Side-chain swaps in a minibinder designed against YedF

The target was the sulfurtransferase-like selenium metabolism protein YedF from Fusobacteriaceae, possibly a single domain of it. Its binding site was largely helical and mixed acidic, basic and nonpolar side chains. Every structure and outcome below reflects a computational prediction, not a laboratory measurement.

Target sequence: MIKIDAIGQTCPMPVIMTKKALKNIIEGEIEVSIDNIISKENIEKFAKEMGFACTSILEDGVYKITIIKTSDAPKKSLAHSDNTVIVVEADAMGQGDLELGRTLIKGFFYTLTEMESLPKTIIFYNRGVFLVSEIQDSIEDLKVLEERGVEILSCGACVNFYNLQNSVKVGKITNMLNIIETQMNATRIIKP

Starting binder, 87 residues: QSYLEKLSYIDFYLIRRELFRRADERMEEEGVSSLSEEVVREIIEEVLADFSDFVADLSSEQREELRERLLERWAFPMQLRRLFYNQ

In silico complex, binder last:
Amino acid sequence: MIKIDAIGQTCPMPVIMTKKALKNIIEGEIEVSIDNIISKENIEKFAKEMGFACTSILEDGVYKITIIKTSDAPKKSLAHSDNTVIVVEADAMGQGDLELGRTLIKGFFYTLTEMESLPKTIIFYNRGVFLVSEIQDSIEDLKVLEERGVEILSCGACVNFYNLQNSVKVGKITNMLNIIETQMNATRIIKP
Amino acid sequence: QSYLEKLSYIDFYLIRRELFRRADERMEEEGVSSLSEEVVREIIEEVLADFSDFVADLSSEQREELRERLLERWAFPMQLRRLFYNQ
């Protein structure tokens, strides 16, 4: 457990010290000691916004805030932001003409790169896994989205079915359980 | 795409956005719905000159690959425009 002594520090130093400590670890627990309510509230707000578990106690005028960062679930902004999940089940947008649909799905990702408000997660399964493996325009746009904080997940069984195990260029492989849980936790689902 | 060994996807994206912005601006100023390949290549050279620090480490072959890829990415918006405006 990492201990941070921020007693005697004025705003914004305790929050900055906390942010630095949390950025320097992949997972673990930190304890922050502070002596004022404003810094306590700001640190708790920051932890909540980042999705970290946070508890505090007050002992003799000192707030001791415990923040837990886990490696398996960075819960970015789930408490105060839209959790939009995009589910891409095919290598085309819509159920009509295939040539048009293939053009439209490229435009869909291109347009996402131009937006300020982004989905939290994009999930690919069935023929959608070709878009993370073989379609260069889509791969480029998806890599930009990933660097901007969008989580990109592809169904492992689907990748294996299409023999794309060595071809996936962006995102991570996941399973059916995570695909279902991600959708069940979404505030909005978009299926292009 | 050998230029991606030295140019990040974000840097490419920033260059592409500026290209598209200038191309859209040119089309609006001229009252046209498309630009010739020659005009788009001209705009590409202007953008790359203004982004010279981003592309300084590219070889001449890598720069040519980048030019061609930018032109290919531009062609996609024109394909989409044709589907919606020139039915």

The starting binder met the target through its helices 2 and 4. Each candidate was made from, and compared with, the best design so far, called the parent.

1. Status of R17L with R73K: predicted affinity fell sharply versus the parent. Binder Arg17 (helix 2) had formed a salt bridge with target Glu114, and Arg73 (helix 4) with target Asp137, Glu140 and Asp141. The candidate could not be placed reliably on the target. Leucine has no charge and lysine offers fewer hydrogen bonds than arginine, so either swap may have contributed.

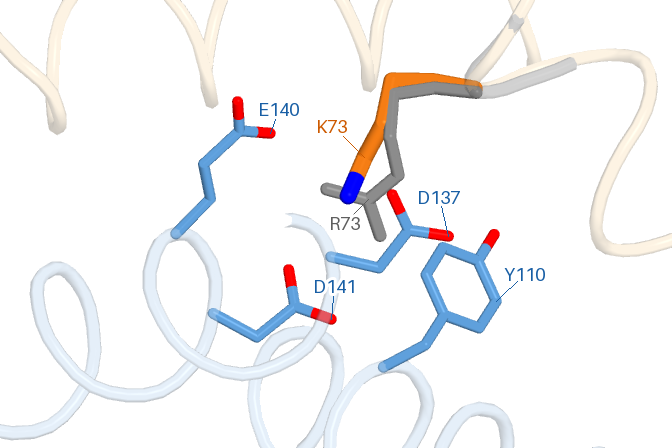
R73K overlaid on the parent's pose, with the old side chain gray, the new one orange, and target Tyr110, Asp137, Glu140 and Asp141 blue. In every panel, a dashed line is a polar contact in that particular model; the text goes by what most predictions agree on, which may be fewer bonds.

2. When R69K was introduced, the modelled complex was much weaker. Binder Arg69 (helix 4) had rested against target Gln136 and paired with Asp137 and Glu140; with lysine, no dependable binding arrangement emerged. Since the charge was conserved, arginine's reach or its broad guanidinium group probably mattered.

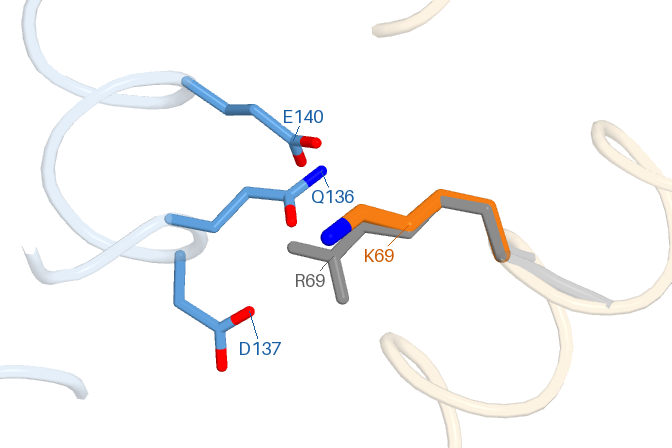
R69K overlaid on the parent's pose, beside target Gln136, Asp137 and Glu140.

3. As a result of L4F, predicted affinity increased. Binder Leu4 (helix 1) had made no consistent contact, whereas phenylalanine lay against target Glu140, suggesting that the larger ring extended the interface. Elsewhere, binder Asp53 gained a salt bridge to target Lys20, and binder Phe84 lost touch with target Leu104. This candidate became the parent.

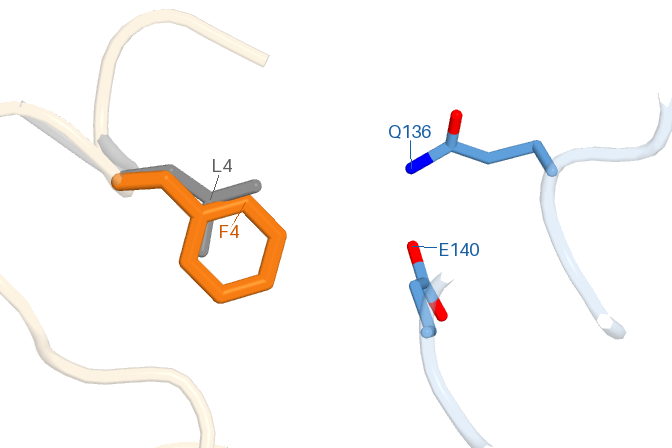
L4F near target Gln136 and Glu140, with the old binder overlaid on the new pose.

4. Status of L14F with P77R: predicted affinity improved greatly over the parent. Binder Phe14 (helix 2) kept leucine's contacts with target Lys19 and Phe46 and added Met50. On helix 4, Arg77 packed against and hydrogen-bonded to target Tyr110, which proline had not engaged. Binder Leu80 also met Tyr110, and Phe84 regained target Leu104. Fuller nonpolar packing and the new hydrogen bond may both have helped, but their effects were not separated. Both swaps were carried forward.

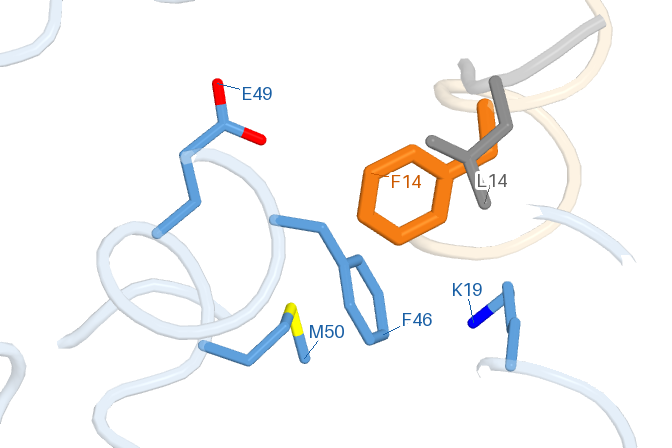
L14F among target Lys19, Phe46, Glu49 and Met50.

5. When Y9L and R21V were introduced, the modelled complex was much weaker. On binder helix 2, Leu9 still touched target Glu140 and Lys143, while Val21 gave up arginine's marginal contact with target Cys11 and Pro12. Binder Tyr13 lost a hydrogen bond to target Arg148. Leucine may have covered its neighbors less well than a flat ring, although neither swap was tested alone.

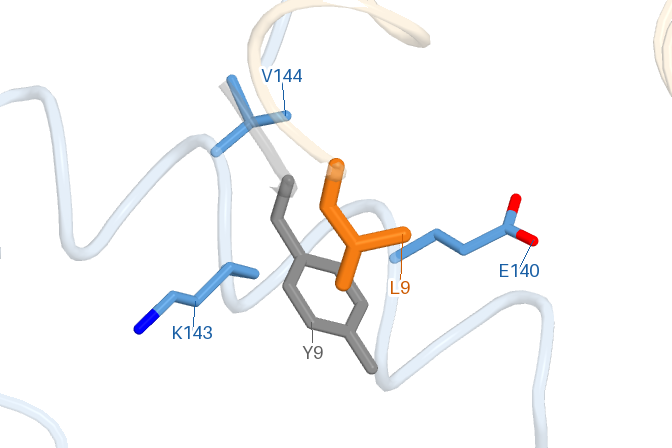
Y9L beside target Glu140, Lys143 and Val144.

6. As a result of F54Y and F76Y, predicted affinity decreased steeply. Binder residue 54 (helix 3) moved from target Lys19, Lys20 and Lys23 to Met13. Binder Tyr76 (helix 4) stayed against target Lys106 and Gly107 and added hydrogen bonds to the backbone of Thr103 and Gly107. However, binder Ile10 and Phe14 lost target Met50, and Asp11 lost its salt bridge to target Lys23. Accommodating one or both hydroxyls may have shifted the binder.

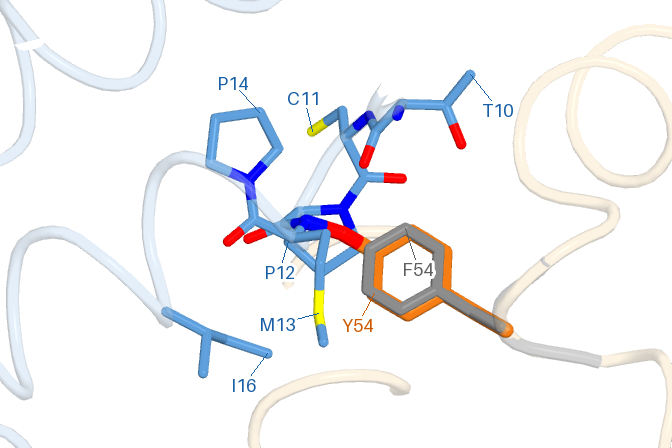
F54Y near target Cys11, Pro12, Met13 and Ile16, with the old binder overlaid on the new pose.

7. Status of W74H: predicted affinity stayed near that of the parent. Neither ring at this helix 4 position engaged the target consistently, which probably explained the tolerance. The swap was not kept.

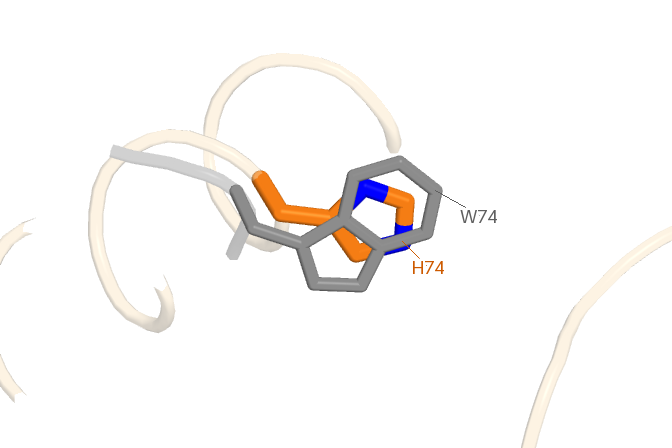
W74H, with no target residue near enough to show.

8. When R73F was introduced, the modelled complex was much weaker. The salt bridges from binder Arg73 to target Glu140 and Asp141 gave way to glancing contact. Binder Arg16 and Arg69 also lost bridges, to target Glu114 and Asp137 respectively, although binder Ile10 gained a backbone hydrogen bond to target Glu147. An uncharged ring appeared poorly suited to this acidic patch.

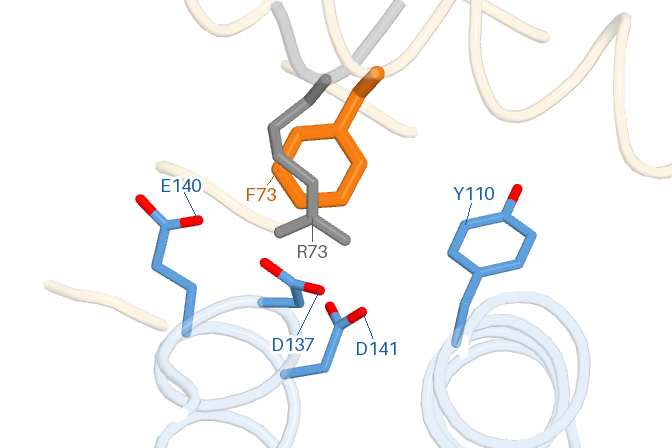
R73F with target Tyr110, Asp137, Glu140 and Asp141.

9. As a result of I10M, predicted affinity increased. Binder residue 10 (helix 2) kept target Met50 and Glu147 and exchanged Arg148 for Val144, while binder Phe76 gained contact with target Thr103. Flexible, unbranched methionine may have fitted better between the two nonpolar target residues. This candidate became the parent.

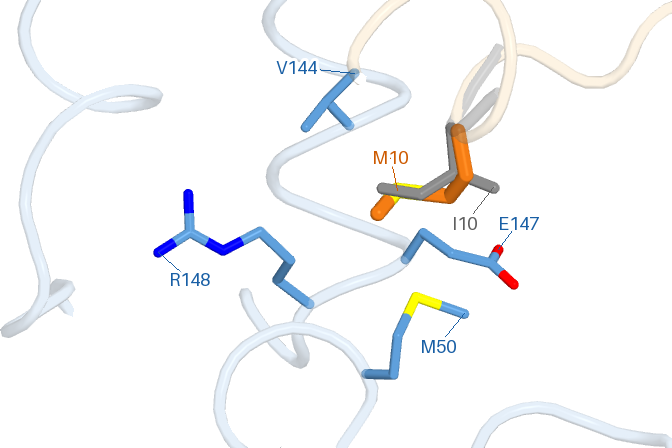
I10M among target Met50, Val144, Glu147 and Arg148.

10. Status of E5D: predicted affinity was essentially retained. The swap shortened an acidic side chain on helix 1 that made no lasting target contact in either form. The parent was unchanged.

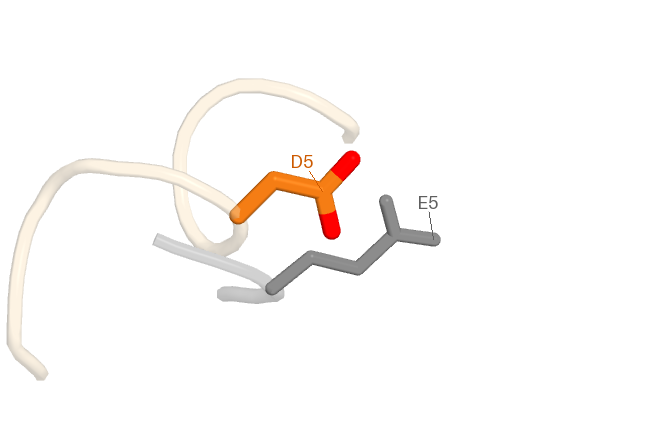
E5D, with no target residue within drawing range.

11. When R17K was introduced, the modelled complex was about as tight as before. In the parent, binder Arg17 paired with target Glu49 but lay near the like charges of Lys19 and Lys45. Lysine kept the salt bridge and avoided those approaches, so either cation seemed adequate here. The swap was not adopted.

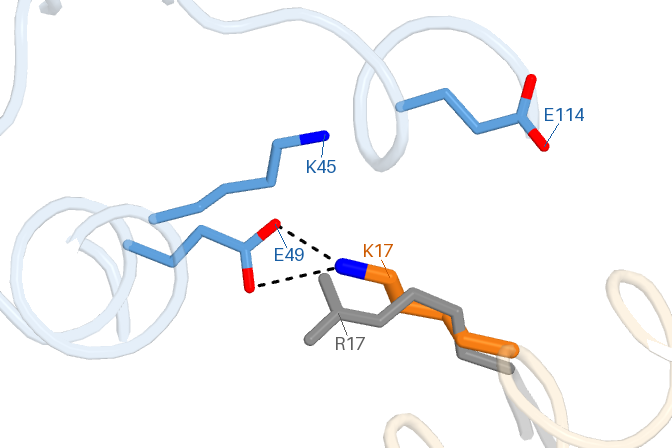
R17K near target Lys45, Glu49 and Glu114.

12. As a result of R73H, predicted affinity decreased sharply. Histidine hydrogen-bonded to target Glu140, replacing arginine's salt bridges to Glu140 and Asp141. Binder Arg16 lost its bridge to target Glu114 and Phe76 left target Thr103, although Asp11 gained a bridge to target Lys19. Together with the phenylalanine result and, less directly, the lysine result, this suggested a need for a long cation able to span two carboxylates.

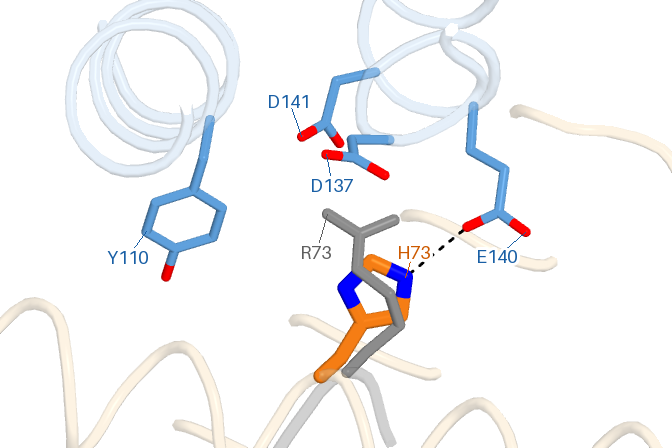
R73H with target Tyr110, Asp137, Glu140 and Asp141.

13. Status of R26L with E28A: predicted affinity remained close to the parent's. These helix 2 positions had no regular target partner before or after, so their charges appeared dispensable to the interface. Neither swap was kept.

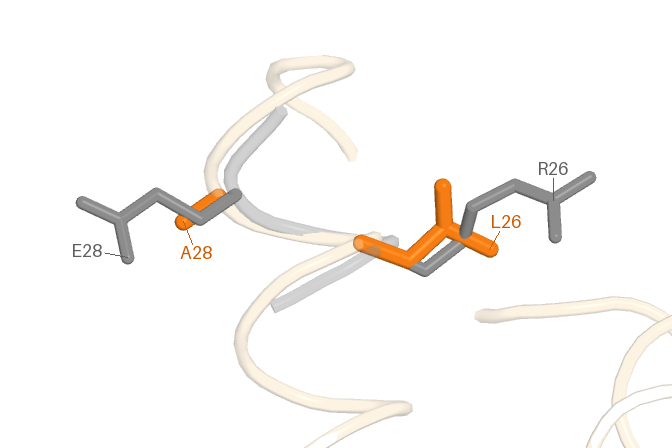
R26L and E28A, with no target residue close enough to draw.

14. When R17E and R77H were introduced, the modelled complex was weaker. Charge reversal at binder position 17 removed the bridge to target Glu49 and put an acid near target Glu114. Binder His77 kept a hydrogen bond to target Tyr110 but lacked arginine's packing, and Phe76 lost target Thr103. Repulsion, reduced packing or both could have been responsible.

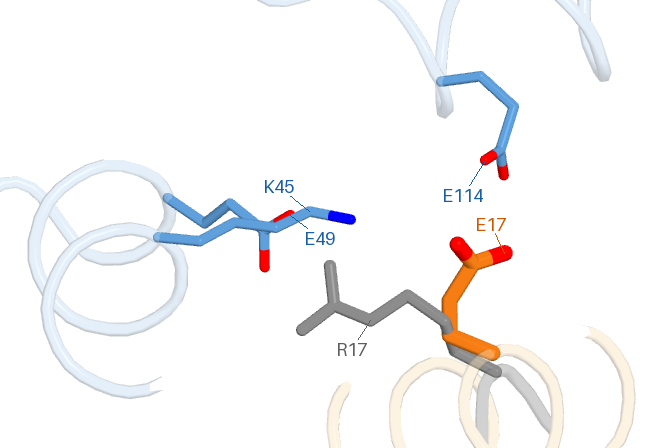
R17E near target Lys45, Glu49 and Glu114.

15. With F54A and E65Q, predicted affinity roughly held. Binder Ala54 lost the ring's contacts with target Lys19, Lys20 and Lys23, and binder Phe14 lost target Lys19 and Met50. Position 65 (helix 4) had no steady partner either way. The contacts did not explain why these losses cost so little, but the ring at position 54 seemed nonessential. The parent was retained.

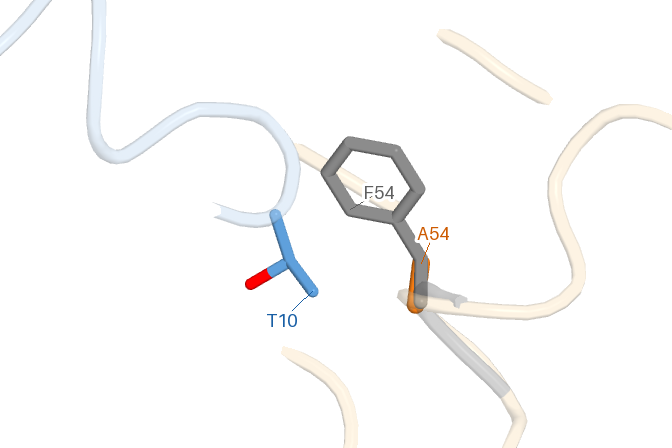
F54A near target Thr10, with the old binder overlaid on the new pose.

16. Status of S60P with E64Q: predicted affinity was about that of the parent. Neither helix 4 position contacted the target persistently, and the separation of binder Phe76 from target Thr103 carried no evident cost. These swaps were not carried forward.

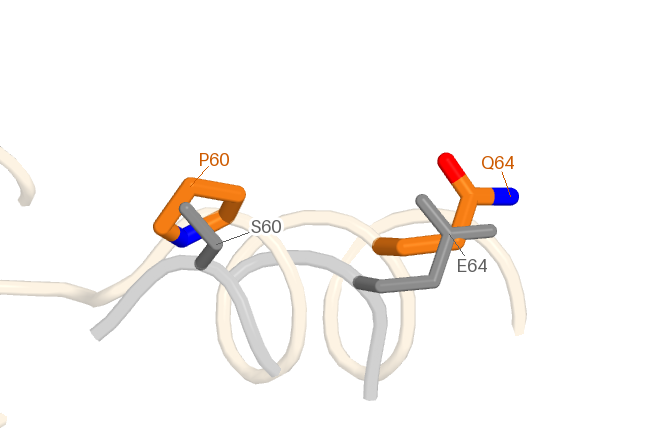
S60P and E64Q, with no target residue near enough to appear.

17. When Y3F and N86G were introduced, the modelled complex was tighter. Binder Tyr3 (helix 1) had grazed target Glu140, whereas Phe3 made no consistent contact, nor did either residue at loop position 86. Binder Arg17 no longer approached target Lys19, but that had also happened in candidates 13 and 15 without benefit. The contacts therefore left the gain unexplained, and neither swap could be credited alone. Both were kept.

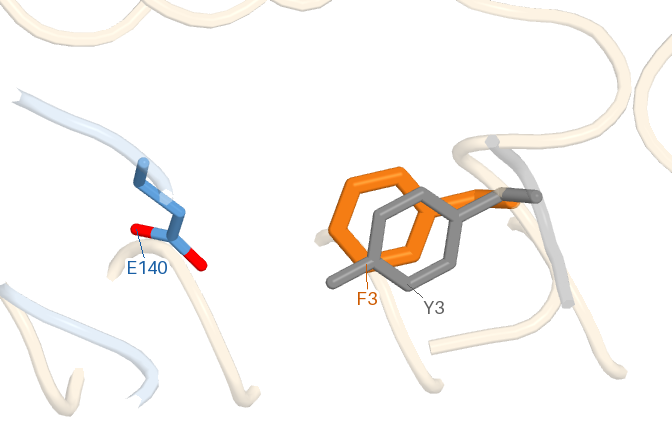
Y3F beside target Glu140.

Candidate 17 was the best design overall, carrying Y3F, L4F, I10M, L14F, P77R and N86G. Its interface was modelled with confidence, and its predicted binding was far better than that of the starting design.

Final binder: QSFFEKLSYMDFYFIRRELFRRADERMEEEGVSSLSEEVVREIIEEVLADFSDFVADLSSEQREELRERLLERWAFRMQLRRLFYGQ

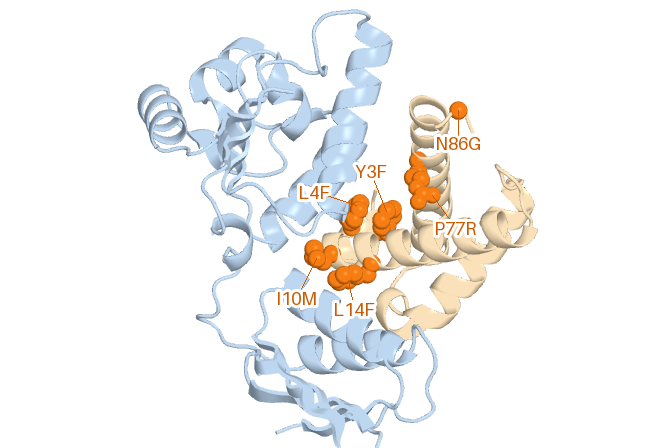
The final complex, with the target pale blue, the binder pale orange and the side chains that differ from the start as orange spheres.

Against this target, the predictions most clearly favored arginine at binder positions 69 and 73, facing target Asp137, Glu140 and Asp141. They also favored phenylalanine at position 4 against target Glu140 and methionine at 10 against target Val144 and Glu147. Binder Phe14, beside target Phe46 and Met50, and Arg77, against target Tyr110, were favored as a pair, as were Phe3 and Gly86. Position 17 accepted either arginine or lysine opposite target Glu49. Binder Tyr13, Arg16, Phe20, Leu83 and Phe84 were among the other interface residues but were never varied.

The predictions argued against lysine at position 69 and against phenylalanine or histidine at 73. They also disfavored the pairs R17L/R73K, Y9L/R21V, F54Y/F76Y and R17E/R77H, which made Tyr9 and Phe76 the cautious choices. Conserving a charge or adding hydrogen bonds did not guarantee that predicted affinity would hold, and most swaps away from the interface changed it little.